An aspartate, met by side chains from both antibody chains, stood out in the site on the cold-shock protein of Sphingomonas against which this Fv was designed. All structures and binding outcomes described here came from computation, and none was measured.

The target sequence was: MANFGKITTFDVAKGAGMIQPEKGGNPLRFERSALKWDRSDDPSADQRLTYDDGKDANGNACAVNVQPT

The starting Fv was: VH: EVQLQESGPGLVQPSQSLSITCTVSGFSLTKSSIHWVRQSPGKGLEWLGVIDADGDTTYNAAFISRLSISKDNSKSQVFFKMNSLQTNDTAIYFCVRRDGLDVPIVYWGQGTLVTVSA VL: DVLMTQTPLSLPVSLGDQASISCRSSQTYVDPDFPALLEWYLQKPGQSPKLLIYKTSNRASGVPDRFSGSGSGTDFTLKISRVEAADLGVYYCFQRWQLPYTFGGGTKLEIK

Here is the predicted structure of the unmutated complex.
């Protein structure tokens, strides 16, 4: 099953953002490197995206393989 | 100057559908999201849903079975349709521009009153 | 859904008073790097809501520094240090950290 979420925060200096799962629950952090971005533009506010569940280097839940829908 | 203006029917009979057009100027629908919010005496402000810059929608689950949002970027218009209206759907309906992932840009339309009455 | 409870419902003041408005959420979101996406809006009579505060404590452009927001966890506060006539109206908090986004019930700031 695909995971769908909305991007609502992206901090260029931190190179990180947050995705809100459409299925509910806490927002998930994602790093810039998780963006699988074949487009020439940056994500826009409230953009709907797909992602996979992952874990960061500390074992905390995060979003990976973040893509346009 | 950024403007959003809602245009709706005013009066709707129960069980009928509501259609509202939000016409925008001063920004591009290809770079901003448009949220829909309504305001009623009984329930205050309620968030209904959003259409993003790419045209994808997310709806409040309480409304998803009867709500559809779409847009025409070339006409600078966003379309709101809600089916099966009841008297408790009487409200002022707003379209709201949102942009910016760090510092938000937020503009509300003036709102359009929709009264659902037999 | 995240329930947002505002108190008081009505806040009568004299011009020049300090005002304090509370918003409490039924759920919280905490991240070490990203503040809660909590906003405050003012709706003046006959007008649409206008953004005052975003990300809990940041003033929107053009908002005077006599408005300040604070909070953590489930408890959020908007303070107005010297109420002016232009500040009268209904204040709403709005959470957008969890779908569906939800508003508080409003606090009417009015003259005694």
């Amino acid at each position: 099953m695909a995971n769908f979420g909305k991007i609502t925060t992206f901090d260029v200096a931190k190179g990180a953002g947050m995705i809100q799962p459409e299925k509910g629950g806490n927002p998930l952090r994602f790093e810039r490197s998780a963006l699988k971005w074949d487009r020439s533009d940056d994500p826009s506010a409230d953009q709907r995206l797909t992602y996979d569940d992952g874990k960061d280097a500390n074992g905390n839940a995060c979003a990976v393989n973040v893509q346009p829908t | 100057e950024v403007q959003l203006q809602e245009s709706g029917p005013g009066l709707v009979q129960p069980s009928q559908s509501l259609s509202i057009t939000c016409t925008v100027s001063g920004f591009s629908l290809t770079k901003s999201s448009i949220h829909w919010v309504r305001q009623s005496p009984g329930k205050g402000l309620e968030w209904l849903g959003v259409i993003d810059a790419d045209g994808d929608t997310t709806y409040n689950a309480a409304f998803i079975s009867r709500l559809s949002i779409s847009k025409d970027n070339s006409k600078s218009q966003v379309f709101f349709k809600m089916n099966s209206l009841q008297t408790n759907d009487t409200a002022i309906y707003f379209c709201v521009r949102r942009d910016g992932l760090d510092v938000p840009i937020v503009y509300w339309g003036q709102g359009t009153l929709v009264t659902v009455s037999a | 859904d995240v329930l947002m409870t505002q108190t008081p419902l009505s806040l009568p003041v004299s011009l020049g008073d300090q005002a304090s408005i509370s918003c409490r959420s039924s759920q919280t979101y905490v991240d070490p790097d990203f503040p809660a996406l909590l906003e405050w809006y003012l709706q003046k009579p006959g007008q649409s809501p206008k953004l005052l505060i975003y990300k809990t404590s940041n003033r929107a452009s053009g908002v005077p520094d006599r408005f300040s927001g604070s909070g953590s966890g489930t408890d959020f506060t908007l303070k107005i240090s010297r109420v002016e006539a232009a500040d009268l109206g209904v204040y709403y908090c709005f959470q957008r950290w969890q779908l569906p986004y939800t508003f508080g019930g409003g606090t009417k700031l009015e003259i005694k």

Numbering ran sequentially along each chain; antibody residues carry the prefix VH or VL, and the rest belong to the target. The aspartate, Asp46, began with hydrogen bonds to VH Ser33 and VH His35 and a salt bridge to VL Arg96. Each step made one mutation in the template, the best design up to that point.

The first step, VH Thr58Val, replaced a CDR-H2 threonine that lay against Lys6 and Glu22 and hydrogen-bonded to both. Predicted affinity fell. Valine, similar in shape, kept the packing but neither bond, which suggested that the hydroxyl had been useful beside these charged residues.

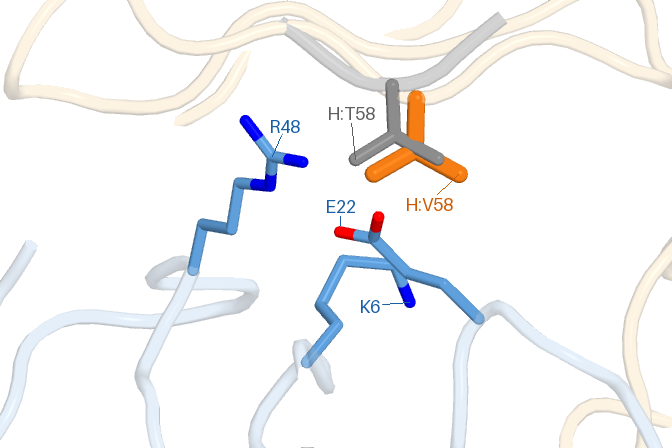
VH Thr58Val near Lys6, Glu22 and Arg48, with the old side chain gray, the new one orange and target residues blue. Dashes in these pictures mark polar contacts in a single prediction; the text goes by what most predictions agree on, which may be fewer bonds.

VL Leu99Asn altered a CDR-L3 leucine that rested on the same Lys6 and Glu22. Predicted affinity rose, and the mutant became the template. The asparagine only grazed Lys6, Gln20 and Glu22, but VL Arg96 gained a hydrogen bond to the Thr8 backbone and VL Gln98 settled against Gly25, although bonds to Lys6 and Lys14 were lost elsewhere. A polar amide probably suited this charged patch better than leucine.

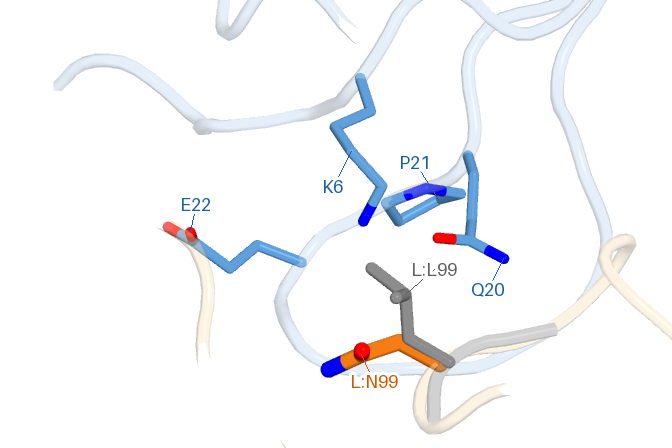
VL Leu99Asn beside Lys6, Gln20, Pro21 and Glu22.

In CDR-L1, VL Asp33Asn neutralized a residue that touched Lys14 and formed a salt bridge with Arg29. The mutation lowered predicted affinity. The asparagine bonded to Lys14 through its backbone but no longer engaged Arg29, so the missing charge pair was the likely cost.

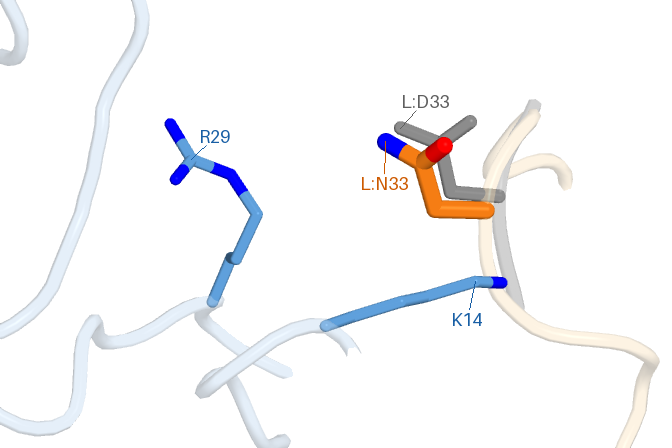
VL Asp33Asn with Lys14 and Arg29.

VH Leu101Val shortened a CDR-H3 residue that sat among Ile7, Thr9, Phe10, Pro43, Ser44 and Ala45, its backbone bonded to Thr9 and Phe10. Predicted affinity dropped. The backbone bonds survived, but packing against Ile7, Thr9 and Pro43 did not. Valine was apparently too short to fill this partly hydrophobic patch.

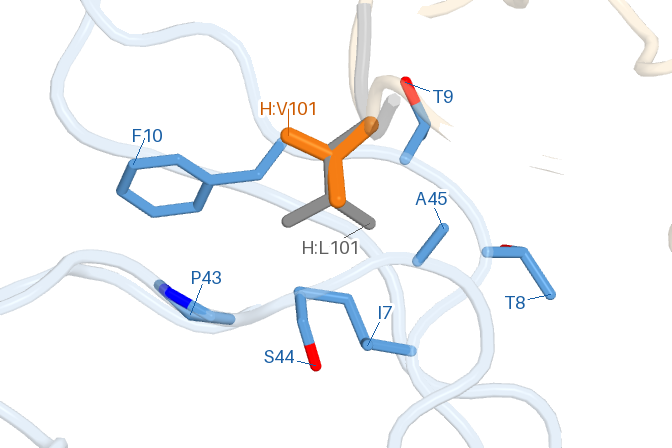
VH Leu101Val among Ile7, Thr9, Phe10, Pro43, Ser44 and Ala45.

The next step, VH Ser33Tyr, changed the CDR-H1 serine that lay against Asp46 and hydrogen-bonded to it. Predicted affinity fell sharply. The complex could not be modelled reliably, leaving no new contacts to examine. One possibility was that the ring found no room so close to the target.

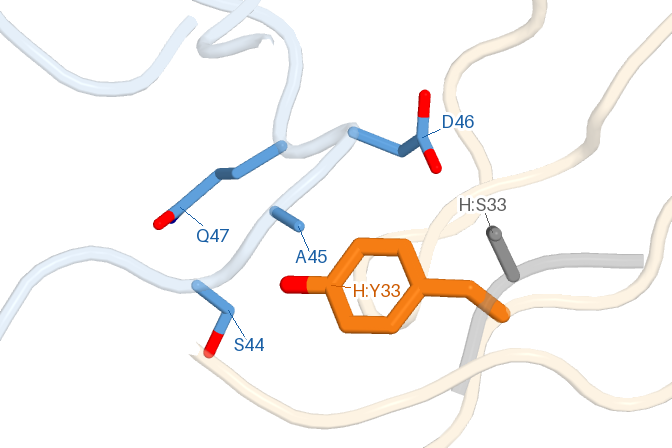
VH Ser33Tyr near Ser44, Ala45, Asp46 and Gln47.

VH Asp54Tyr exchanged a CDR-H2 aspartate that made a salt bridge with Arg39 and a hydrogen bond with Gln47. Predicted affinity rose, and the mutation joined VL Leu99Asn in the template. The tyrosine gave up both polar interactions and leaned on Gln47, while hydrogen bonds from VH Thr58 to Glu22 and VL Arg96 to Thr8 disappeared. These contacts did not readily explain the gain, though a ring may have covered more surface and cost less to desolvate than a carboxylate.

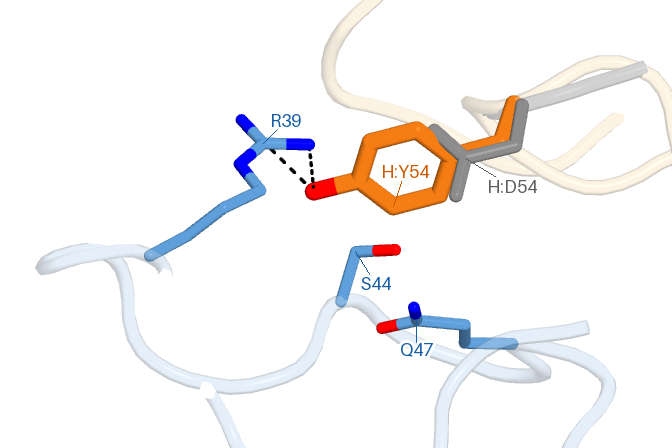
VH Asp54Tyr beside Arg39, Ser44 and Gln47.

VL Arg96Gln replaced the CDR-L3 arginine that had paired with Asp46 at the start, and whose steady contact in the template was a bond from its backbone to Gln20. A large fall in predicted affinity followed. That bond remained, but VH Val50 left Lys6, and VH Leu101 lost its packing on Thr9 and its backbone bond to Phe10. The arginine may have helped to seat the Fv by offering positive charge near Asp46.

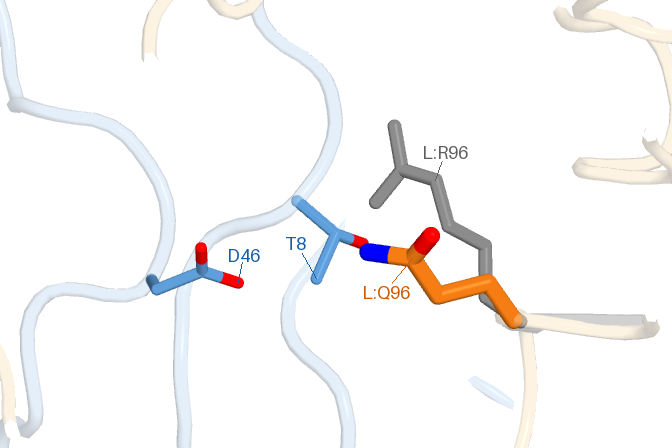
VL Arg96Gln with Thr8 and Asp46.

With VL Tyr29Val, a CDR-L1 ring lying on Pro27 gave way to a small branched side chain. Predicted affinity declined. Valine still reached Pro27, and contacts with Thr8 and Thr9 were gained elsewhere, so the cause was unclear. Aromatic rings often stack well on proline, and valine may have been a poorer partner.

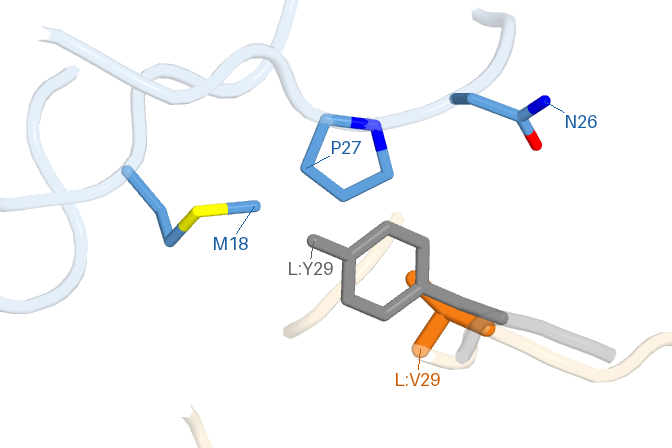
VL Tyr29Val near Met18, Asn26 and Pro27.

VH Ser33Arg put a positive charge in place of the serine bonded to Asp46. Predicted affinity fell steeply, and no dependable structure emerged. Since arginine fared as tyrosine had, despite complementing the aspartate's charge, limited space was the simplest explanation for both.

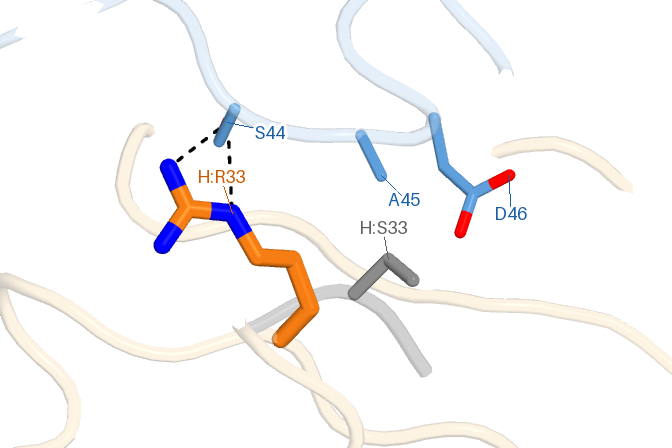
VH Ser33Arg near Ser44, Ala45 and Asp46.

VL Tyr101Ile removed a CDR-L3 ring that rested against Gln20. This step raised predicted affinity and was carried into the template. Isoleucine only brushed Lys6 and Gln20, but VL Leu37 now met Thr9, VL Asn99 met Glu22, and VL Arg96 regained its bond to the Thr8 backbone, while VH Leu101 drew away from Thr8. The smaller side chain perhaps let its neighbours settle closer.

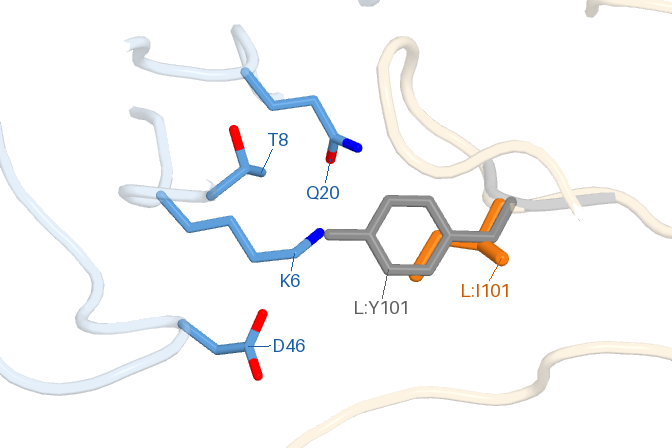
VL Tyr101Ile with Lys6, Thr8, Gln20 and Asp46.

VL Pro32Gln changed a CDR-L1 proline that had no lasting contact with the target. Predicted affinity was essentially unchanged, and the template kept its proline. Glutamine found no partner either, suggesting that this position contributed little.

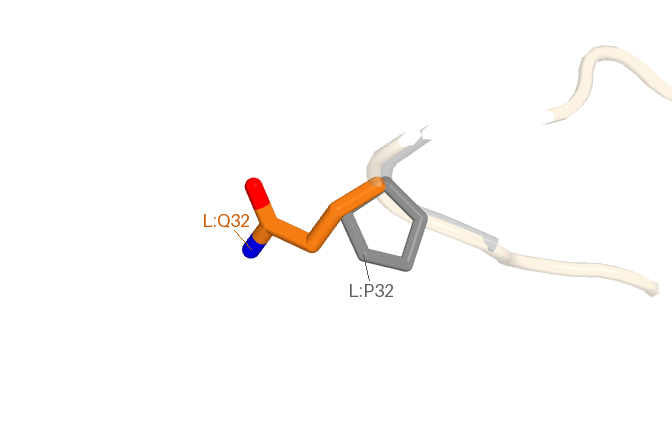
VL Pro32Gln, with no target residue near enough to be drawn.

In CDR-H3, VH Arg98Gly deleted a side chain that only skimmed Ala45 and Asp46. Predicted affinity fell by a wide margin. Glycine stayed at the fringe of Asp46, but VH Leu101 lost its backbone bonds to Thr9 and Phe10, and VH Asp102 engaged Thr9 instead. The arginine probably supported a loop shape that flexible glycine could not hold.

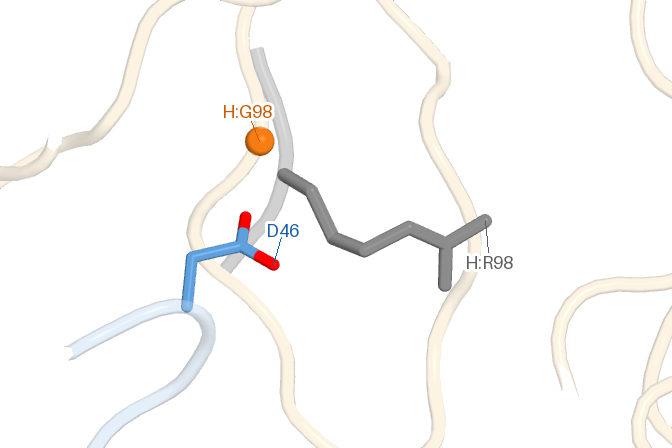
VH Arg98Gly beside Asp46.

VL Gln98Thr shortened the CDR-L3 glutamine that lay on Gly25. Predicted affinity held about level, so the mutation was not kept. Threonine hydrogen-bonded to the Gly25 backbone and, through its own backbone, to Gln20, which seemed an even trade for the lost packing.

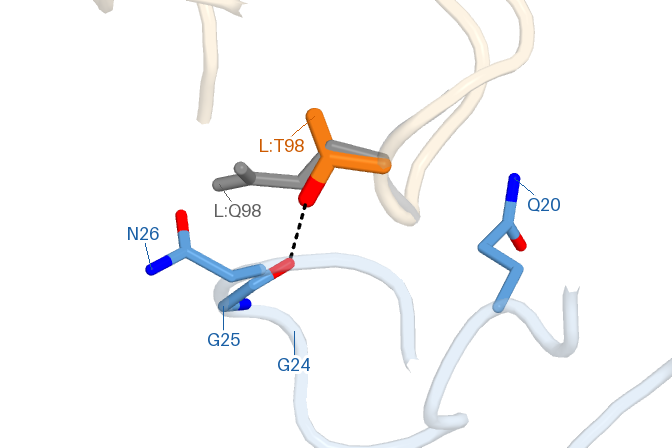
VL Gln98Thr near Gln20, Gly24, Gly25 and Asn26.

VL Phe34Asn replaced a CDR-L1 ring spread across Thr9, Asp11, Ala16, Gly17, Met18 and Arg29. The result was a steep fall in predicted affinity. Asparagine retained only a faint contact with Met18, and VL Trp97 parted from Pro27. A small amide presumably could not cover the face of these strands as a flat hydrophobic ring had.

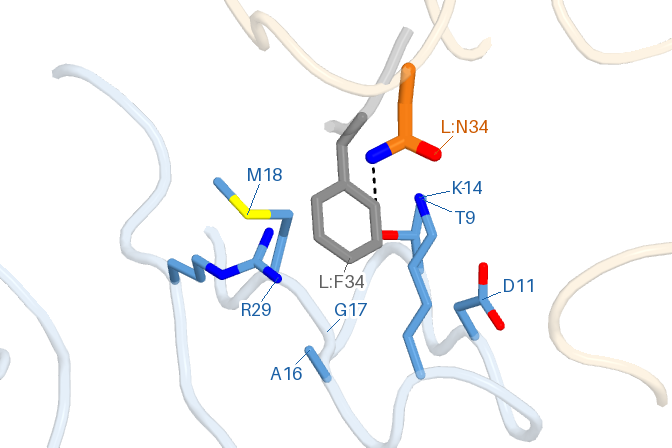
VL Phe34Asn among Thr9, Asp11, Ala16, Gly17, Met18 and Arg29.

VL Ile101Leu swapped the isoleucine lightly touching Lys6 and Gln20 for its isomer. Predicted affinity scarcely moved, and isoleucine stayed. Leucine made the same marginal contacts, so branching appeared to matter little once the ring was gone.

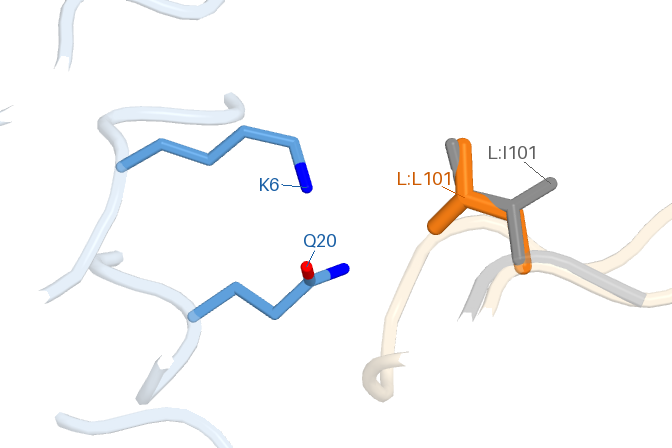
VL Ile101Leu with Lys6 and Gln20.

The best design overall combined VH Asp54Tyr with VL Leu99Asn/Tyr101Ile. Its predicted affinity was far above that of the starting Fv, and its interface was modelled with confidence. In that model VH Tyr54 lay against Arg39 and Gln47 and hydrogen-bonded to Arg39, VL Asn99 bonded to the Glu22 backbone, and VL Arg96 formed its salt bridge with Asp46.

Its sequence was: VH: EVQLQESGPGLVQPSQSLSITCTVSGFSLTKSSIHWVRQSPGKGLEWLGVIDAYGDTTYNAAFISRLSISKDNSKSQVFFKMNSLQTNDTAIYFCVRRDGLDVPIVYWGQGTLVTVSA VL: DVLMTQTPLSLPVSLGDQASISCRSSQTYVDPDFPALLEWYLQKPGQSPKLLIYKTSNRASGVPDRFSGSGSGTDFTLKISRVEAADLGVYYCFQRWQNPITFGGGTKLEIK

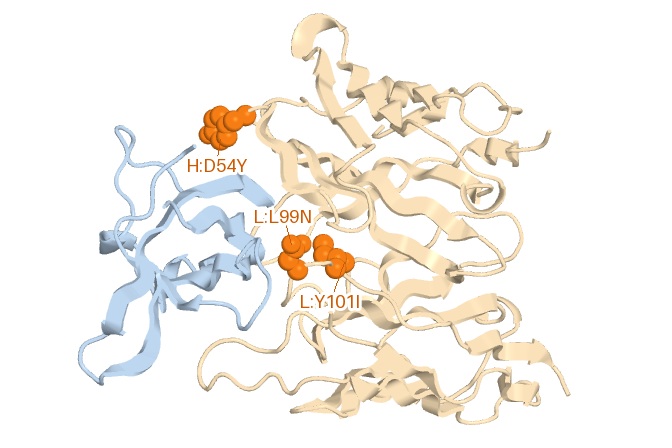
The final complex, with the target pale blue, the Fv pale orange and side chains that differ from the start as orange spheres.

Taken together, the predictions favored a binder with two hydrophobic anchors: an aromatic ring at VL 34 over the strands around Gly17 and Met18, and a leucine at VH 101 reaching Ile7 and Pro43, its loop apparently supported by VH Arg98. Around Asp46 they favored a small hydrogen-bonding residue at VH 33 and arginine at VL 96. Elsewhere they preferred an acid at VL 33 facing Arg29, threonine over valine at VH 58, and tyrosines at VH 54 and VL 29. Near Lys6, Gln20 and Glu22, a small polar residue at VL 99 and a medium aliphatic one at VL 101 did best, while VL 32 and VL 98 tolerated the mutations tried. The changes most strongly disfavored were bulk at VH 33, removal of the VL 34 ring, and loss of either arginine, however modest its direct contacts looked.